Side-chain changes in a nanobody against a Sodalis heme-binding protein

Target, a GlcG/HbpS family heme-binding protein from Sodalis: MWDKNASPIARYTLNDKAAIHMVADIIEAISADPATSGLAAAIVGAGGELVAFGAHHSCPPLPRLLAQRKAYTALMLRRSTRIVQEDVRSGSLDMSVLNDPRLLPMPGGEPVFINGTVVGAIGISGLTAEKDIELAHYWAAQFS

Starting nanobody, the first template: EVQLVESGGGLVQAGGSLRLSCVASGITISRLVFAWYRQPPGNERDWVATIGAYSIFYADSVKGRFTVSRDNAKNTLYLQMNSLEPEDTATYYCWDFAREIWGQGTLVTVSS

The predicted pose of the binder on its target:
């Protein structure tokens, strides 16, 4: 017998308009530098669902997919995908036992925490690994 | 050559207000991403706020007290600082995201 009077439990996730505007700002900022190679940016909410996506027109197809998987991985494992990659390389994490083909131990994904609660994640792909990491970290920090 | 020049810093008592300016030359600031950082004495630079074409973001420590804006006609960014606390004492810098260019900074001292 369930308690039909129980209130639902609120769950925190990213504001969808804020996520869409952030992706637009990322693309605008990269487009202002004519030397910029193409990048893609993806933001997932607290359930791993895609909330926002954008890519520079010069971004090849593969980074567009990788940005989404980087965001998903950072959310699901609650850590930077740079750290996920280190854990896989050291043997402390075995991705195969997680049995999720969307997981990607590739740097450029960052979780977003608000008041200690993970509410989403961002993934950046299409530049060097160092630049993908820097941008993902910078933009994830803007939500806090 | 792109340059950013901050101004408006000074000595202010706790609870007071200041408005900082960042004048850009060599670029048009409209729709570009800029940030304000601050460096407290003896510490590393801390992020304060970001202004983009579509969004503005604030560090938790300044939300509700600080407001960023831009005046495209004057090619100038602003940081309005209200309800200042001694912990806000720092050199404040503006930063161009795309070009990774810093201004020279302007010192804000908040006395108790």
């Amino acid at each position: 017998m369930w308690d039909k009077n129980a209130s639902p439990i609120a769950r925190y996730t990213l504001n969808d308009k804020a996520a869409i505007h952030m992706v637009a700002d990322i693309i605008e900022a990269i487009s202002a530098d004519p030397a910029t190679s193409g990048l893609a940016a993806a933001i997932v909410g607290a359930g791993g669902e895609l909330v926002a996506f954008g890519a520079h027109h010069s971004c090849p197809p593969l980074p567009r997919l990788l940005a989404q998987r980087k965001a998903y991985t950072a959310l699901m494992l609650r850590r930077s995908t740079r750290i996920v990659q280190e854990d896989v390389r050291s043997g402390s994490l075995d991705m195969s036992v997680l049995n999720d083909p969307r997981l990607l131990p590739m740097p450029g994904g960052e979780p977003v925490f608000i008041n200690g609660t993970v509410v989403g994640a961002i993934g950046i792909s299409g530049l060097t690994a160092e630049k993908d990491i820097e941008l993902a970290h910078y933009w994830a920090a803007q939500f806090s | 050559e792109v340059q950013l020049v901050e101004s408006g810093g000074g000595l202010v008592q706790a609870g007071g207000s200041l408005r900082l300016s960042c004048v850009a030359s060599g670029i048009t600031i409209s729709r570009l991403v800029f940030a304000w950082y601050r460096q407290p004495p003896g510490n590393e630079r801390d992020w304060v706020a970001t202004i983009g074409a579509y969004s503005i973001f604030y560090a938790d420590s300044v939300k509700g007290r600080f407001t960023v804006s831009r005046d495209n006609a004057k090619n100038t960014l602003y940081l309005q600082m209200n309800s200042l606390e001694p912990e806000d004492t720092a050199t404040y810098y503006c930063w161009d995201f795309a070009r990774e260019i810093w201004g020279q900074g302007t010192l804000v001292t908040v006395s108790s």

The site lay mainly on two helical stretches of the target, His21 to Ile30 and Lys131 to Gln142. The nanobody's CDR2 bridged them, with CDR1 and CDR3 alongside. Numbering is sequential along each chain, not by an antibody scheme. All structures and binding outcomes here were predicted by computer rather than measured. Each round changed the nanobody template, the best design up to that point.

Round 1 changed alanine 53 to glycine and tyrosine 54 to arginine in CDR2. Versus the template, the variant was predicted to bind far worse. It could not be placed reliably. Both positions had made backbone hydrogen bonds to target Asp25, and Tyr54 had rested against target His21 and Ala24. A looser backbone or the missing ring may have unsettled this loop.

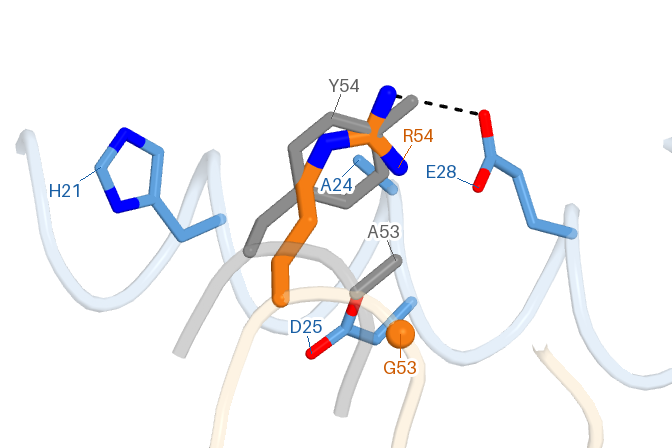
Tyrosine 54 to arginine and alanine 53 to glycine near target His21, Ala24, Asp25 and Glu28, with old side chains gray, new ones orange and target residues blue. The close-ups each come from a single predicted structure, whose polar contacts are dashed; the discussion ignores those that don't recur across predictions.

In round 2, glycine 52 to leucine, tyrosine 54 to phenylalanine and phenylalanine 57 to aspartate seemed to diminish predicted affinity greatly. No dependable complex emerged. Gly52 had grazed target Asp25, perhaps leaving little room for leucine, and aspartate was a poor chemical substitute for the ring lying against target Met22 and Gln142.

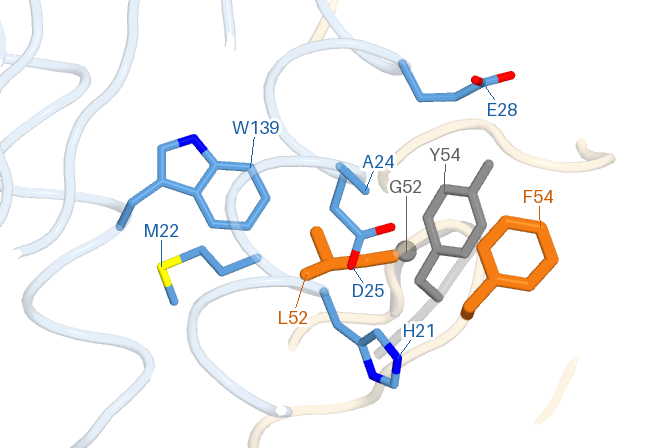
Tyrosine 54 to phenylalanine and glycine 52 to leucine, overlaid on the template pose near target His21, Ala24 and Asp25.

In round 3, it appeared that threonine 50 to lysine, tyrosine 54 to aspartate and phenylalanine 57 to glutamine left predicted affinity far lower. The binding geometry was uncertain. Thr50 had hydrogen-bonded to target Tyr138 and Gln142, which long lysine might not manage, and Asp54 risked repulsion from target Asp25.

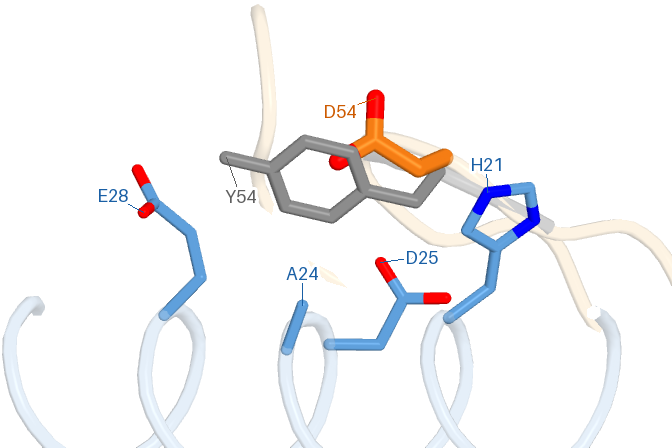
Tyrosine 54 to aspartate, overlaid on the template pose near target His21, Ala24, Asp25 and Glu28.

The round 4 variant carried valine 33 to aspartate, serine 55 to lysine and phenylalanine 57 to asparagine. It was predicted to be much the weaker binder, and found no clear placement. Val33 had touched target Ala29 and Trp139, an unpromising setting for a charge, while Ser55 had hydrogen-bonded to target Asp25.

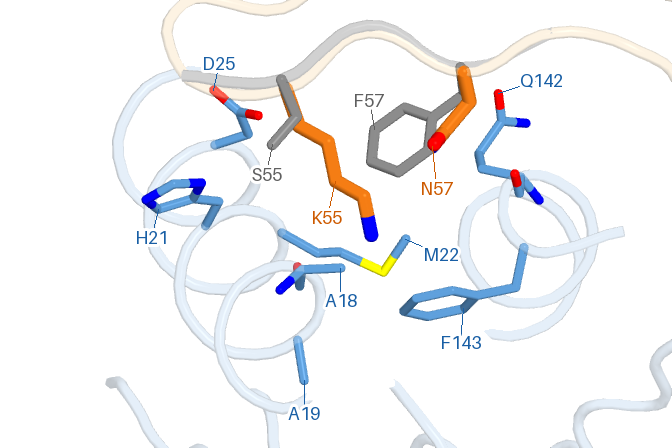
Serine 55 to lysine and phenylalanine 57 to asparagine, overlaid on the template pose near target Met22, Asp25 and Gln142.

In round 5, substituting serine 30 to lysine, leucine 32 to tyrosine and alanine 53 to lysine enhanced predicted affinity. Lys53 kept the backbone bond to target Asp25 and added packing and a salt bridge with target Glu28, against which binder Arg31 no longer packed. Neither Lys30 nor Tyr32, both in CDR1, touched the target consistently. The new charge pair was a plausible explanation, though untested alone. This variant became the template.

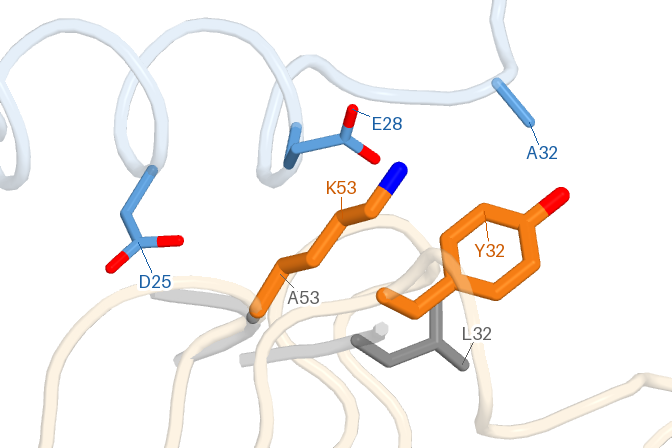
Alanine 53 to lysine and leucine 32 to tyrosine near target Asp25, Glu28 and Ala32.

For predicted binding, round 6's arginine 31 to tyrosine and threonine 50 to alanine were very harmful. The model gave no trustworthy arrangement. Arg31 had only brushed target Glu28 in this template, so losing the Thr50 hydroxyl, with its bonds to target Tyr138 and Gln142, seemed the likelier cause.

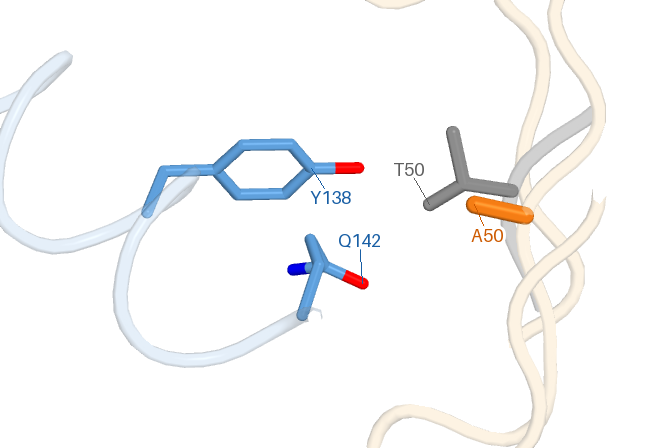
Threonine 50 to alanine near target Tyr138 and Gln142.

Round 7 changed phenylalanine 57 to leucine, alanine 98 to phenylalanine and glutamate 100 to tyrosine. Versus the template, predicted binding was far worse. Placement was again unreliable. The Phe57 ring and the salt bridge from Glu100 to target Lys131 were both removed, and Phe98 may have crowded target Ala29 and Ala32.

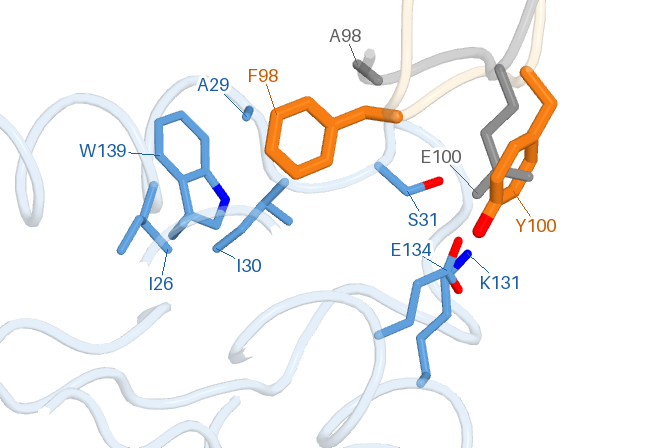
Alanine 98 to phenylalanine and glutamate 100 to tyrosine, overlaid on the template pose near target Ala29, Ile30, Lys131 and Glu134.

In round 8, phenylalanine 57 to threonine, phenylalanine 97 to leucine and arginine 99 to phenylalanine seemed to diminish predicted affinity sharply. No convincing complex formed. Phe97 in CDR3 had nestled among target Ala29, Leu135, Tyr138 and Trp139, whereas Arg99 had merely skimmed target Ala32. Shrinking both aromatic residues probably cost hydrophobic contact.

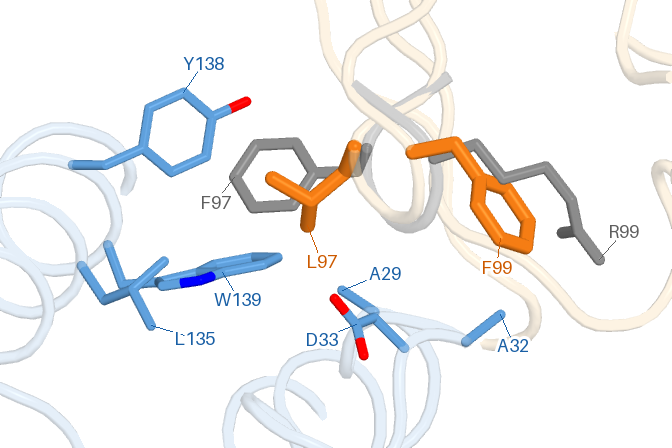
Phenylalanine 97 to leucine and arginine 99 to phenylalanine, overlaid on the template pose near target Ala29, Ala32, Leu135, Tyr138 and Trp139.

In round 9, it appeared that tyrosine 54 to histidine, serine 55 to threonine and phenylalanine 97 to leucine left predicted affinity lower. His54 and Thr55 preserved their predecessors' contacts, and Thr55 also touched target His21. Leu97 still met target Tyr138 and Trp139 but no longer Ala29 or Leu135, suggesting that it underfilled this hydrophobic patch.

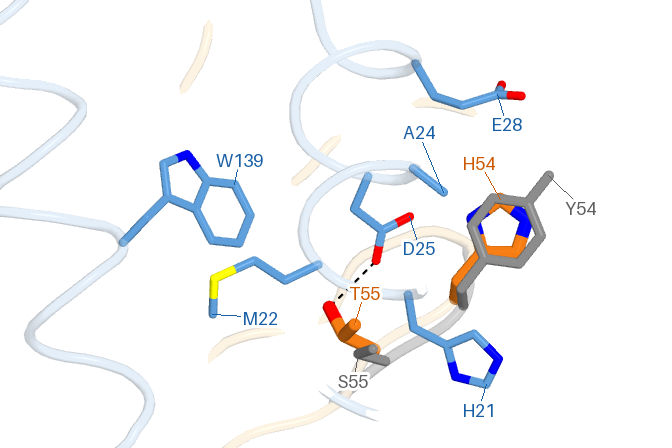
Tyrosine 54 to histidine and serine 55 to threonine near target His21, Ala24 and Asp25.

The round 10 variant carried valine 33 to serine and glutamate 100 to tryptophan. It was predicted to be the stronger binder. Trp100 traded the salt bridge for packing along target Lys131, Glu134 and Leu135, and removed a negative charge near Glu134. Ser33 only grazed target Asp25, Ala29 and Trp139, where valine had packed. Meanwhile, binder Tyr32 reached target Ala29, and binder Ala35 and Tyr37 reached target Tyr138. The nanobody may have settled closer, through either change or both. This variant became the template.

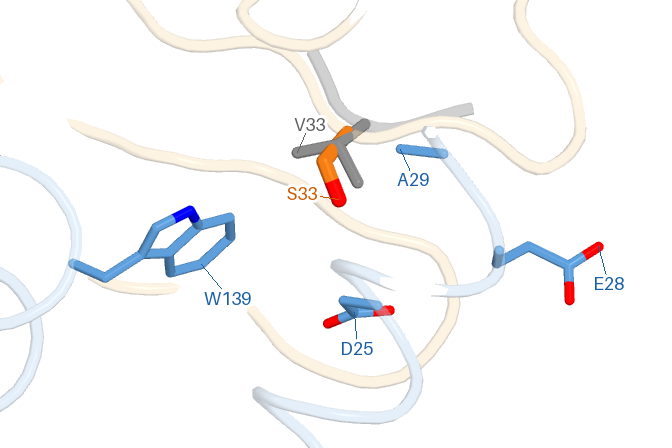
Valine 33 to serine near target Asp25, Glu28, Ala29 and Trp139.

In round 11, substituting tyrosine 32 to histidine and serine 55 to asparagine greatly reduced predicted affinity. Asn55 gained contact with target His21 and a hydrogen bond to the target Ala18 backbone, and binder Ser33 met target Trp139. However, His32 lost touch with target Glu28, and binder Arg31 lost the salt bridge it made there in this template. The weakened hold on Glu28 may have outweighed the gains.

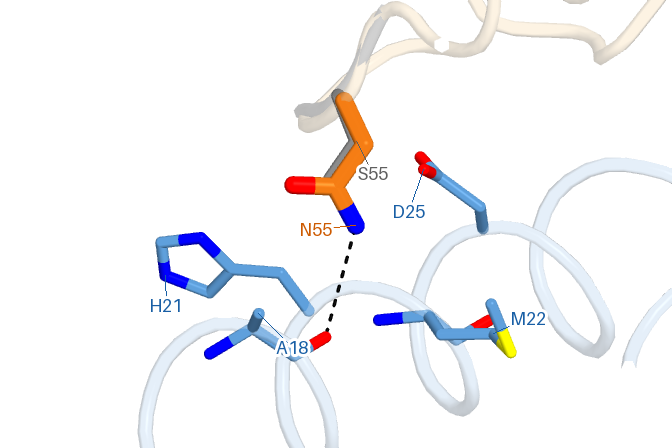
Serine 55 to asparagine near target Ala18, His21, Met22 and Asp25.

For predicted binding, round 12's tyrosine 54 to glycine and phenylalanine 57 to tyrosine were strongly detrimental. The complex was poorly defined. Glycine offered no side chain to target His21, Ala24 and Asp25, which could explain the result whether or not a hydroxyl was tolerated beside target Met22.

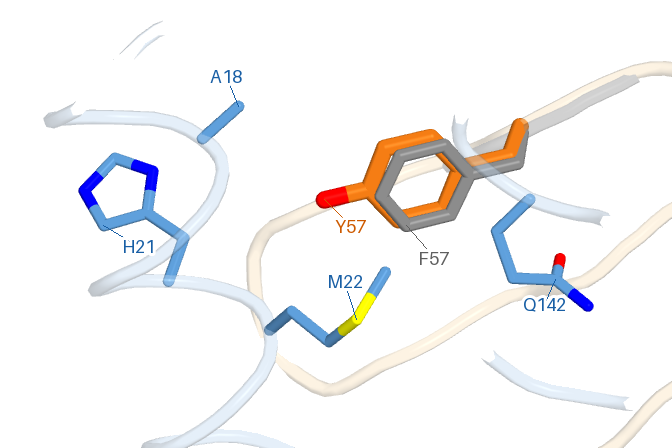
Phenylalanine 57 to tyrosine, overlaid on the template pose near target His21, Met22 and Gln142.

Round 13 changed tyrosine 32 to phenylalanine and alanine 35 to glycine. Versus the template, the variant was predicted to bind far worse. It lacked a reliable placement. Tyr32 had lain against target Glu28 and Ala29, and Ala35 against target Tyr138. These contacts did not readily explain so large an effect from deleting a hydroxyl and a methyl.

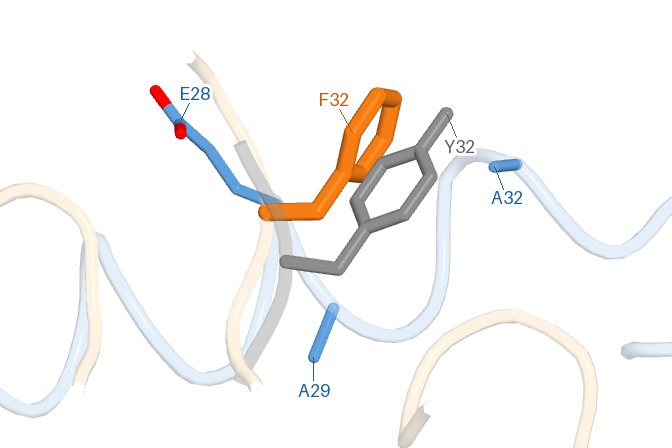
Tyrosine 32 to phenylalanine near target Glu28, Ala29 and Ala32.

In round 14, glycine 52 to asparagine and lysine 53 to histidine seemed to diminish predicted affinity severely. The orientation remained unresolved. Histidine, shorter and mostly neutral, was unlikely to keep the salt bridge to target Glu28, and asparagine, like leucine earlier, may have crowded target Asp25.

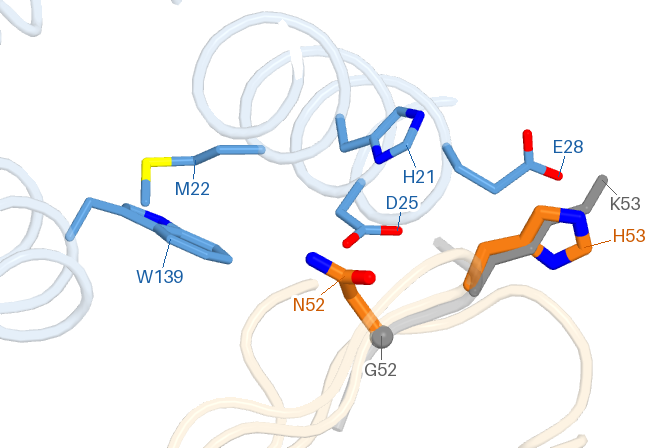
Lysine 53 to histidine and glycine 52 to asparagine, overlaid on the template pose near target Asp25 and Glu28.

In round 15, it appeared that serine 33 to isoleucine, threonine 50 to tyrosine and serine 55 to leucine left predicted affinity far lower. Ile33 added packing around target Ile26 and Trp139, and Leu55 against target His21 and Met22. Tyr50 hydrogen-bonded to target Asp25 instead of Tyr138 and Gln142. Elsewhere, binder Arg31, Phe97 and Arg99 lost their respective contacts with target Glu28, Trp139 and the Ala29 backbone. The added bulk may have levered the partners apart.

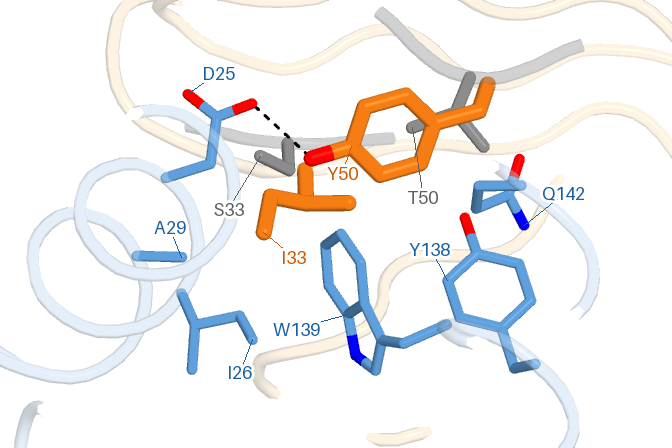
Threonine 50 to tyrosine and serine 33 to isoleucine near target Asp25, Ile26, Tyr138, Trp139 and Gln142.

The best design came from round 10 and carried Lys30, Tyr32, Ser33, Lys53 and Trp100. It was predicted to bind far better than the start, with moderate confidence in its interface.

Final nanobody: EVQLVESGGGLVQAGGSLRLSCVASGITIKRYSFAWYRQPPGNERDWVATIGKYSIFYADSVKGRFTVSRDNAKNTLYLQMNSLEPEDTATYYCWDFARWIWGQGTLVTVSS

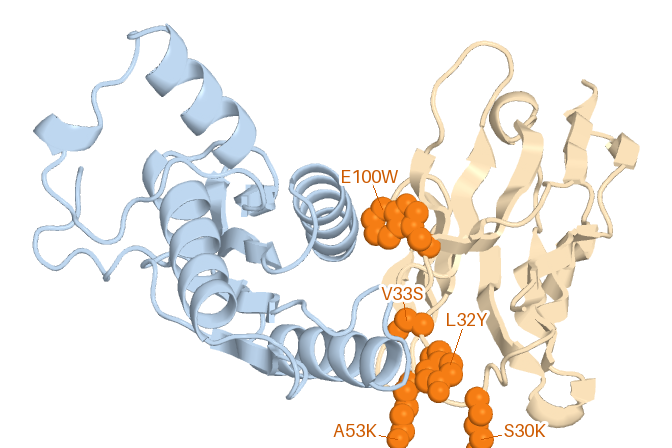
The final complex, with the target pale blue, the nanobody pale orange and side chains differing from the start as orange spheres.

Overall, the predictions favored aromatic side chains on the target's helices: binder Tyr54 at His21 and Ala24, Phe57 at Met22, Phe97 among Ile26, Ala29, Ile30, Leu135 and Trp139, and Trp100 along Lys131 to Leu135. Binder Ala35, Tyr37, Trp47 and Trp95 surrounded target Tyr138. The acidic target residues suited complementary partners, with binder Arg31 and Lys53 at Glu28, Arg99 at Asp33, and the CDR2 backbone at Asp25. Binder Thr50 supplied a compact hydroxyl for target Tyr138 and Gln142. Although no change was tested alone, the predictions argued against replacing the binder's rings at 54, 57 and 97, adding bulk at 33, 50, 52 and 55, or weakening its hold on target Glu28.